User: The target's only tryptophan lies in a helix at the site of interest. The target is a VOC family protein from Bacteroidota, and the design is a 63-residue minibinder.

Target: MEIKMVLLPIVTDDFENTVVFYKKITGKDVSLSAAHDGYQLNLVDHFVILGAVDGPEALEIPSLVNAIFVVDDLEAFWKILEKASKRIIIPVNRVSTGIRFIVEQKDGKVIEYLQLNDN

Starting binder: MTEEELKEARLDAKEFAGFYKVYKERKKEDDKIARYQLRQVKSLYEANKDNPEFLKTAEEALQ

Backbone model:
Amino acid sequence: MEIKMVLLPIVTDDFENTVVFYKKITGKDVSLSAAHDGYQLNLVDHFVILGAVDGPEALEIPSLVNAIFVVDDLEAFWKILEKASKRIIIPVNRVSTGIRFIVEQKDGKVIEYLQLNDN
Amino acid sequence: MTEEELKEARLDAKEFAGFYKVYKERKKEDDKIARYQLRQVKSLYEANKDNPEFLKTAEEALQ
Repeated sequence: MEIKMVLLPIVTDDFENTVVFYKKITGKDVSLSAAHDGYQLNLVDHFVILGAVDGPEALEIPSLVNAIFVVDDLEAFWKILEKASKRIIIPVNRVSTGIRFIVEQKDGKVIEYLQLNDN
Repeated sequence: MTEEELKEARLDAKEFAGFYKVYKERKKEDDKIARYQLRQVKSLYEANKDNPEFLKTAEEALQ
């Protein structure tokens, strides 16, 4: 089991301009676009730009997340973190980008563990 | 029911059970985390309430 990437969630009330900004400072294009839970996201380099689609409540949970750990084997991490975490924020569930869970770790960090869709 | 429909019902049931367990831990009406779980629980139940494979799998997962 391996953490393949660490991504930084960037919650914004100005989705379009924030995406333009991160494209400019990184020199990278949008590599993934998705929507679920009433918000949309664009991945630019290591930054996940998140904006509400269904109203500002949609961003309440994403705003708690300190980082996203992209992993190769979500079930392996879940077996550990289900018991080792301080609390579970969102249990294992399917989202448009793959399968994920969100926990508050004993160090106080809120981490989304995400296994991306294979394509 | 097709094999794909059975698989989907089982996945829905496992997610339902997971959301329900978190909701029970955090059931304060004004807690944003609990509200999220409750919305998922209600959505999955309404989509699957007449599906025996869902009900069986959810019952097993909640034991």

Model: All structures and outcomes here are model predictions, untested by experiment.

User: The first candidate gives the binder aspartate in place of Glu15, glutamate in place of Gly18 and valine in place of Lys32. What is the net effect?

Model: A large predicted loss in binding. Originally, Glu15 forms a salt bridge and a backbone hydrogen bond with target Arg94, Gly18 grazes target Pro91, and Lys32 rests against target Glu60. The candidate cannot be placed reliably, leaving the cause unclear.

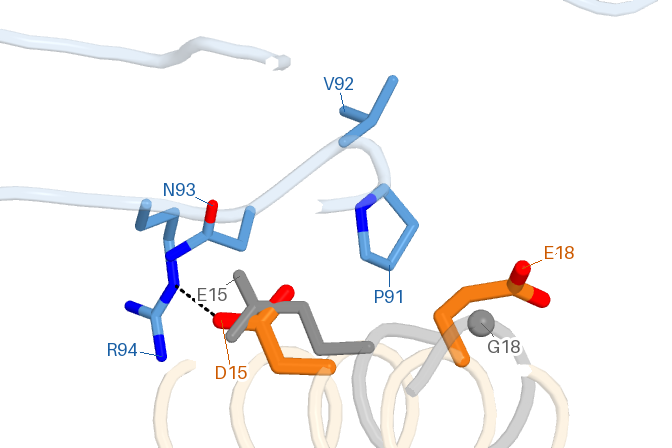
Aspartate in place of Glu15 and glutamate in place of Gly18 near target Pro91 and Arg94, with old side chains gray, new ones orange and target residues blue. Throughout, dashed lines are the polar contacts of just the one model drawn; the text follows the consensus of the predictions, so the two can differ.

User: What happens with glutamine in place of Glu8, lysine in place of Asp12 and lysine in place of Arg35?

Model: Predicted binding falls sharply. Salt bridges from positions 8, 12 and 15 to target Arg94 disappear, as does the one from 35 to target Glu60. Removing negative charge around that arginine probably contributes.

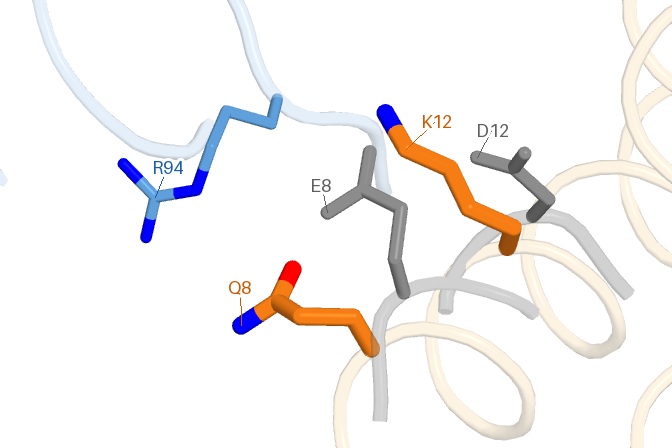
Glutamine in place of Glu8 and lysine in place of Asp12, near target Arg94.

User: Is the binder stickier with methionine in place of Phe19, isoleucine in place of Arg35 and proline in place of Tyr36?

Model: No, it is predicted to be far less sticky, with no dependable pose. Originally, Phe19 covers target Pro91, Arg35 pairs with target Glu60, and Tyr36 hydrogen-bonds to target Asp37 and Arg100. Proline lacks tyrosine's hydroxyl and may also distort the second helix.

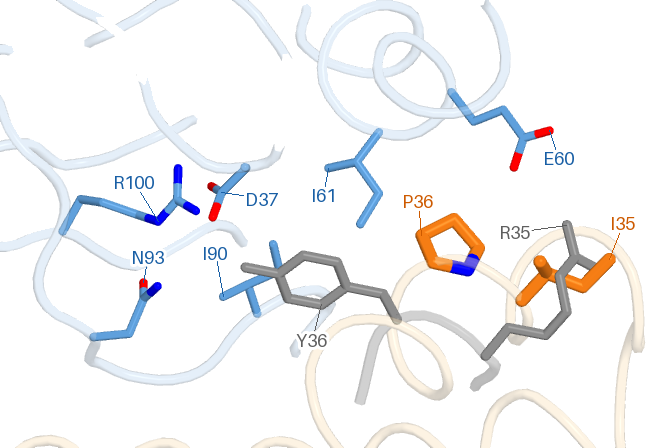
Proline in place of Tyr36 and isoleucine in place of Arg35, near target Asp37, Glu60 and Arg100.

User: Gain, loss or neutral: asparagine in place of Glu15 and glutamine in place of Ile33?

Model: A large predicted loss, with uncertain placement. Asparagine lacks the charge that pairs with target Arg94, and polar glutamine may suit target Leu64 and Ile89 less well than isoleucine does.

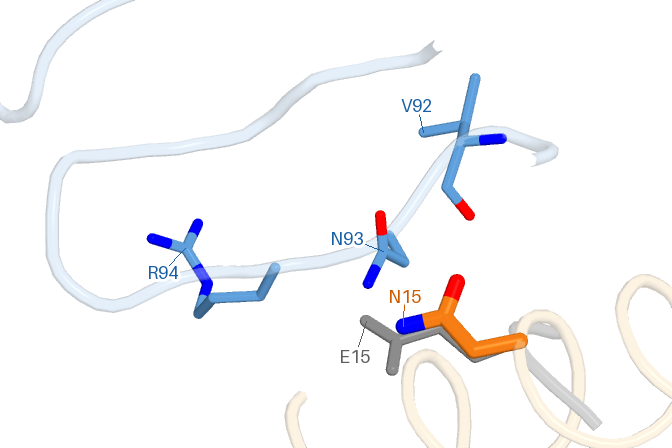
Asparagine in place of Glu15, near target Asn93 and Arg94.

User: Is the binder improved by arginine in place of Lys14 and phenylalanine in place of Glu15?

Model: It appears so in the predictions, and this becomes the current lead. Unlike the lysine, Arg14 reaches target Glu75 and Val92. Phe15 lies against target Val92, Asn93, Arg94 and Ile99. The new salt bridge and packing seem to outweigh the first helix's lost bridges to target Arg94.

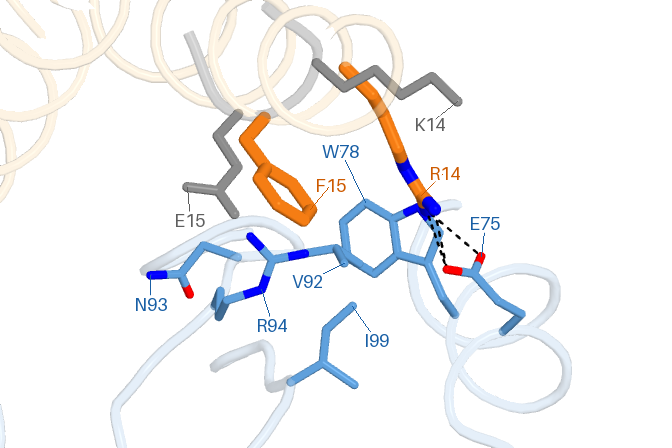
Phenylalanine in place of Glu15 and arginine in place of Lys14, near target Glu75, Trp78 and Val92.

User: What is the net effect of asparagine in place of Gln37 and lysine in place of Ser43?

Model: A large net loss is predicted. In the current lead, Gln37 hydrogen-bonds to the backbone of target Ile89, while Ser43 has no lasting contact. Without a reliable new pose, neither mutation can be blamed alone.

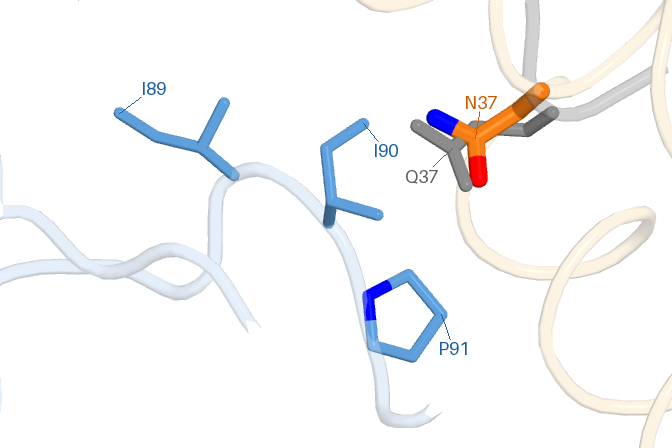
Asparagine in place of Gln37, near target Ile89.

User: What happens with glutamine in place of Arg14, aspartate in place of Glu29 and threonine in place of Tyr36?

Model: Modelled binding drops steeply, and no clear pose emerges. The mutations alter the partners of target Glu75 and Arg87, and threonine is probably too short to reach target Asp37 and Arg100.

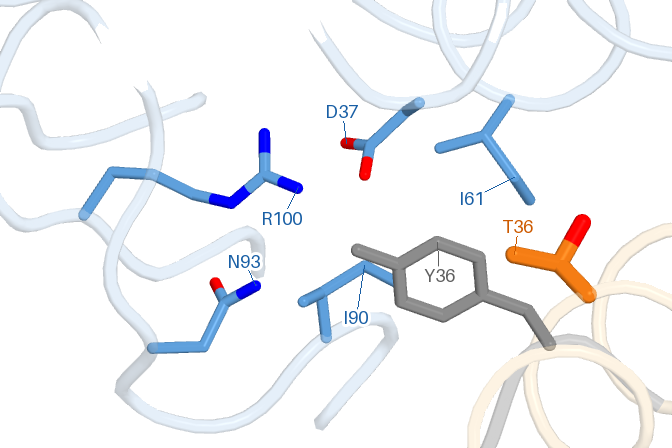
Threonine in place of Tyr36, near target Asp37 and Arg100.

User: Do glutamate in place of Arg26, asparagine in place of Gln37 and leucine in place of Ala61 make it stickier?

Model: Yes, much stickier by prediction, making this the current lead. Glu26 turns a like-charge encounter with target Arg87 into a salt bridge, plausibly the main benefit. Binder Asp30 takes over from Glu29 at that arginine, and Arg35 gains bridges to target Glu57 and Glu60. Asn37 keeps the backbone bond, while Leu61 makes no stable contact.

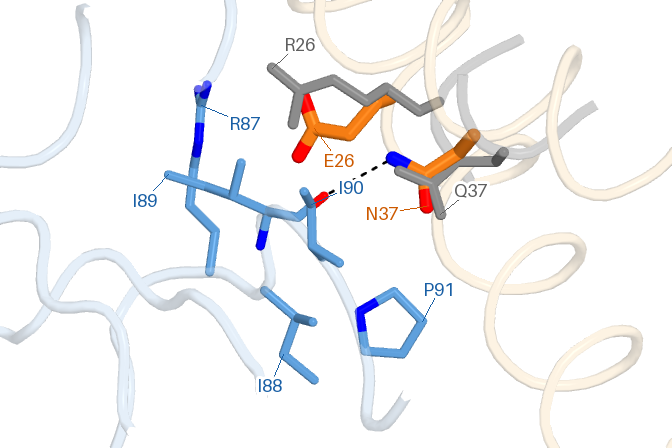
Asparagine in place of Gln37 and glutamate in place of Arg26, near target Arg87 and Ile89.

User: Gain, loss or neutral: valine in place of both Lys32 and Ile33, and lysine in place of Ala47?

Model: A heavy predicted loss. In the current lead, Lys32 and Ile33 together cover target Glu60, Leu64 and Ile89, and Ala47 has no regular partner. The new placement is too uncertain to explain the result.

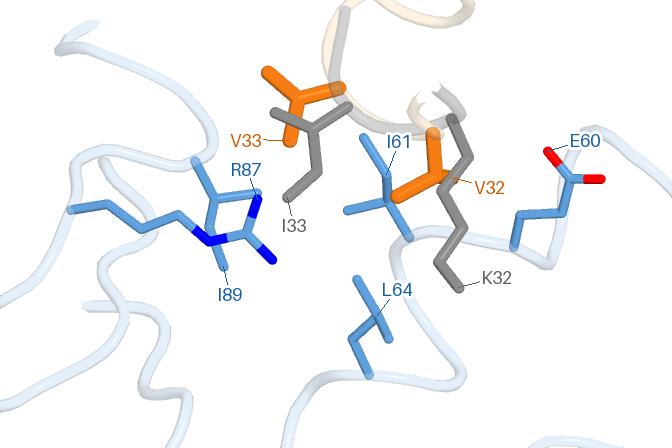
Valine in place of Lys32 and Ile33, near target Glu60, Leu64 and Ile89.

User: Is it improved by phenylalanine in place of Arg14 and arginine in place of Tyr36?

Model: It appears not; predicted binding worsens greatly. Phe14 still touches target Val92 but cannot pair with target Glu75. Arg36 retains only target Ile61, losing tyrosine's hydrogen bonds. Packing alone seems a poor substitute for these polar links.

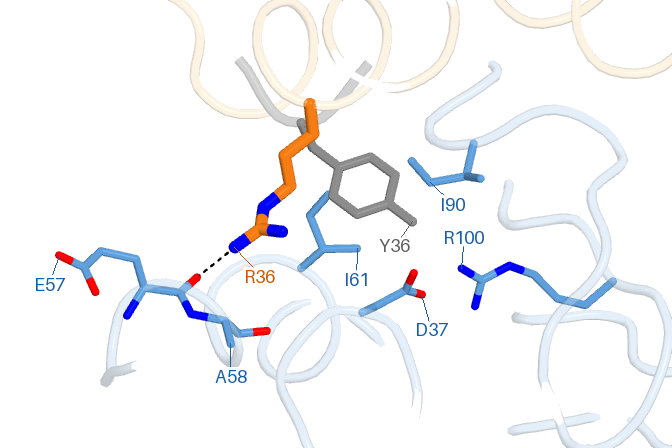
Arginine in place of Tyr36, near target Asp37, Ile61 and Arg100.

User: What is the net effect of glutamate in place of Lys7, with valine in place of both Lys32 and Ile33?

Model: A large computed loss, without a trustworthy pose. Lys7 has no lasting contact to lose, so disturbed packing around target Leu64 is one possibility.

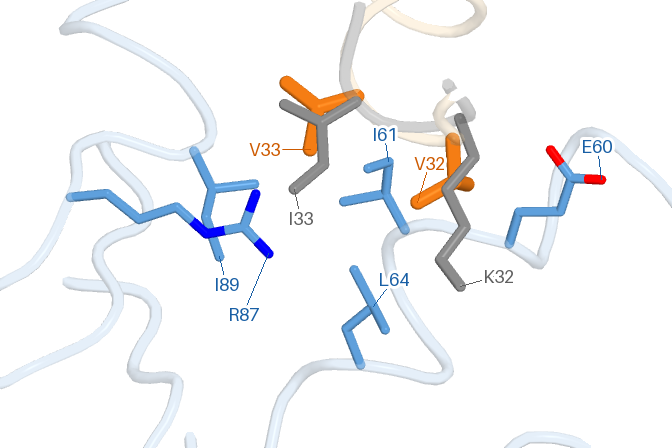
Valine in place of Lys32 and Ile33, near target Ile61 and Leu64.

User: What happens with leucine in place of Phe15, tryptophan in place of Phe19 and threonine in place of Ile33?

Model: Expected binding decreases greatly, and the pose is unresolved. The two phenylalanines cover the target loop around Asn93, and Ile33 meets target Leu64 and Ile89. Changing their shape or polarity may spoil the fit.

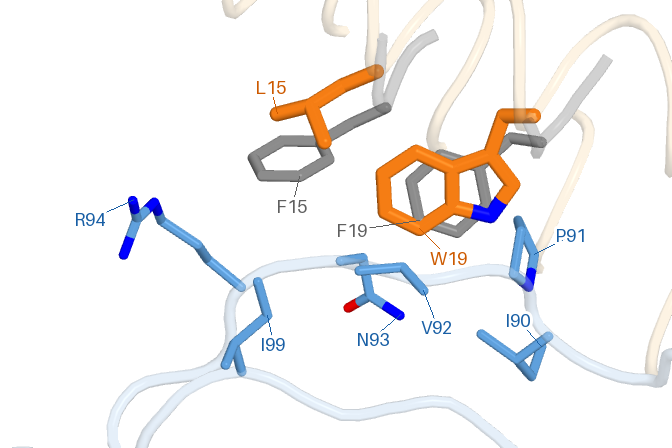
Leucine in place of Phe15 and tryptophan in place of Phe19, near target Pro91 and Asn93.

User: Is it stickier with just glutamate in place of Lys7 and valine in place of Ile33?

Model: No, predicted binding is about unchanged, and the current lead stays. Glu7 finds no partner, and Val33 keeps target Ile89 while releasing target Leu64, suggesting that contact is dispensable.

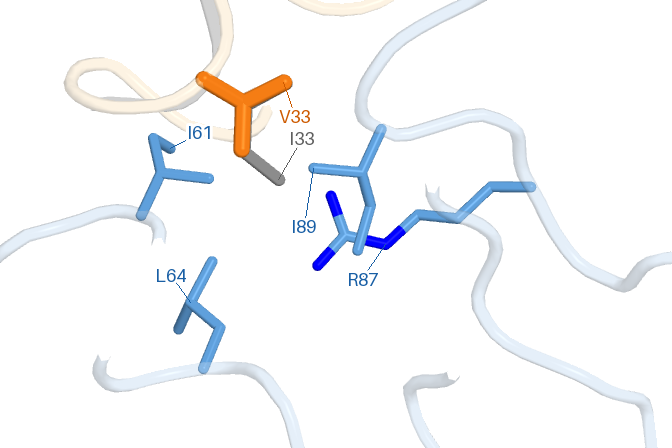
Valine in place of Ile33, near target Leu64 and Ile89.

User: Gain, loss or neutral: glutamine in place of Met1, with valine in place of both Lys32 and Ile33?

Model: A predicted gain, and this becomes the current lead. Val32 meets target Glu60 and Ile61, Val33 keeps target Ile89, and both leave target Leu64. Position 1 has no stable contact before or after, so the contacts do not explain why the same valines fare badly in earlier candidates.

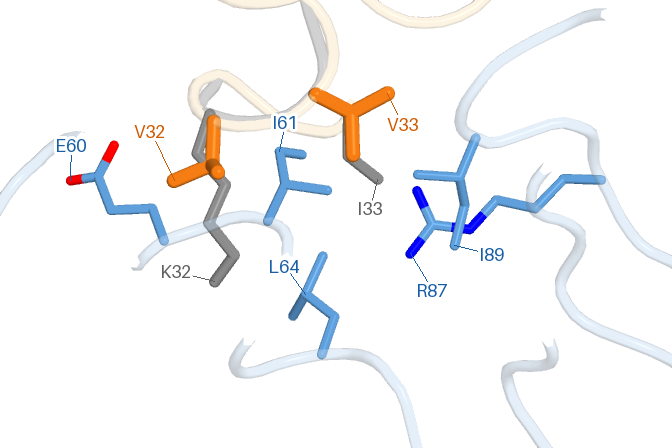
Valine in place of Lys32 and Ile33, near target Glu60, Ile61 and Ile89.

User: Is it improved by lysine in place of Arg14 and glutamate in place of Phe15?

Model: It appears not; predicted binding hardly changes, so the current lead stays. The bridge to target Glu75 and the aromatic packing go, but Glu15 and Asp12 pair with target Arg94 again. The two arrangements seem comparable in this background.

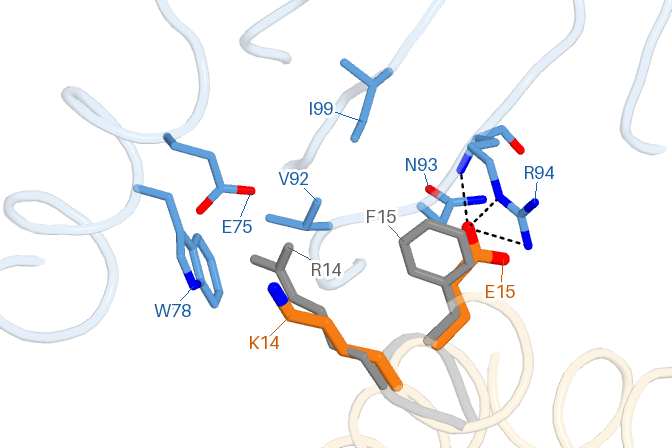
Glutamate in place of Phe15 and lysine in place of Arg14, near target Glu75 and Arg94.

User: What is the net effect of methionine in place of Leu11, leucine in place of Phe19 and phenylalanine in place of Val32?

Model: A large predicted loss. The binder shifts, with position 19 moving from target Pro91 and Asn93 to Ile88 and Ile89. Phe32 adds target Leu64, Met11 loses a glancing touch on target Arg94, and Arg14 loses both partners. Phe19 may help hold the alignment, though no candidate isolates it.

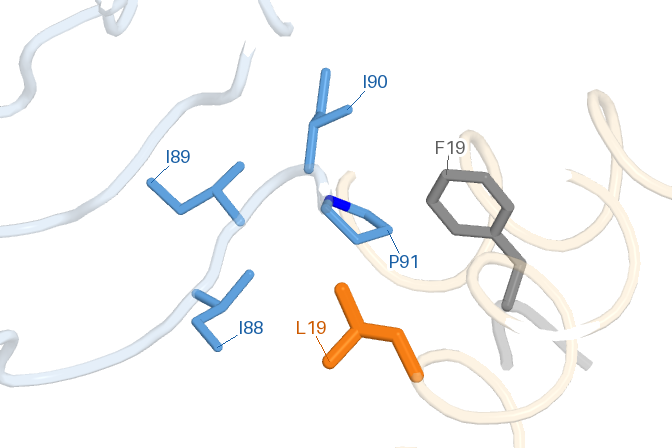
Leucine in place of Phe19 near target Ile88 and Pro91, with the old binder overlaid on the new pose.

User: Which design is best overall?

Model: The current lead, predicted to bind far better than the start, with a confidently modelled interface. It carries Gln1, Arg14, Phe15, Glu26, Val32, Val33, Asn37 and Leu61.

Final binder: QTEEELKEARLDARFFAGFYKVYKEEKKEDDVVARYNLRQVKSLYEANKDNPEFLKTAEELLQ

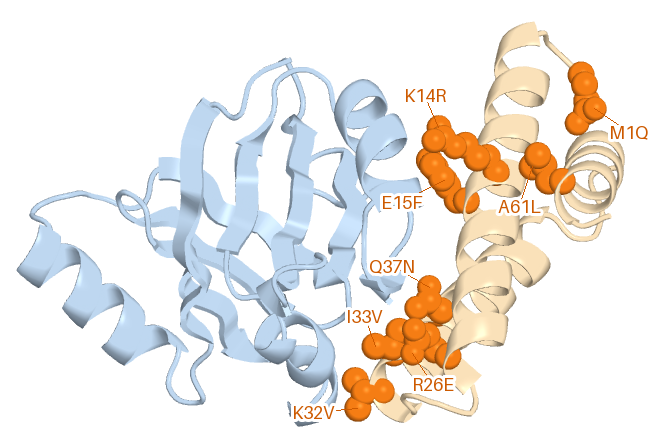
The final complex, with the target pale blue, the binder pale orange and side chains that differ from the start as orange spheres.

User: What does this target want from a binder?

Model: The predictions favor nonpolar packing flanked by complementary charges, though grouped mutations leave individual roles inferred. On the first helix, that means Phe19 and Val22 over target Pro91, plus either Arg14 and Phe15 against target Glu75 and Val92, or acids at 12 and 15 facing target Arg94. Acids at 26 and in the following loop suit target Arg87.

On the second helix, they favor isoleucine or valine at 33, Arg35 facing target Glu57 and Glu60, Tyr36 bonding to target Asp37 and Arg100, and an amide at 37 for the backbone of target Ile89. Valine at 32 depends on the surrounding sequence. They disfavor a positive charge facing target Arg87, and combinations that make position 33 polar or replace Phe19 or Tyr36.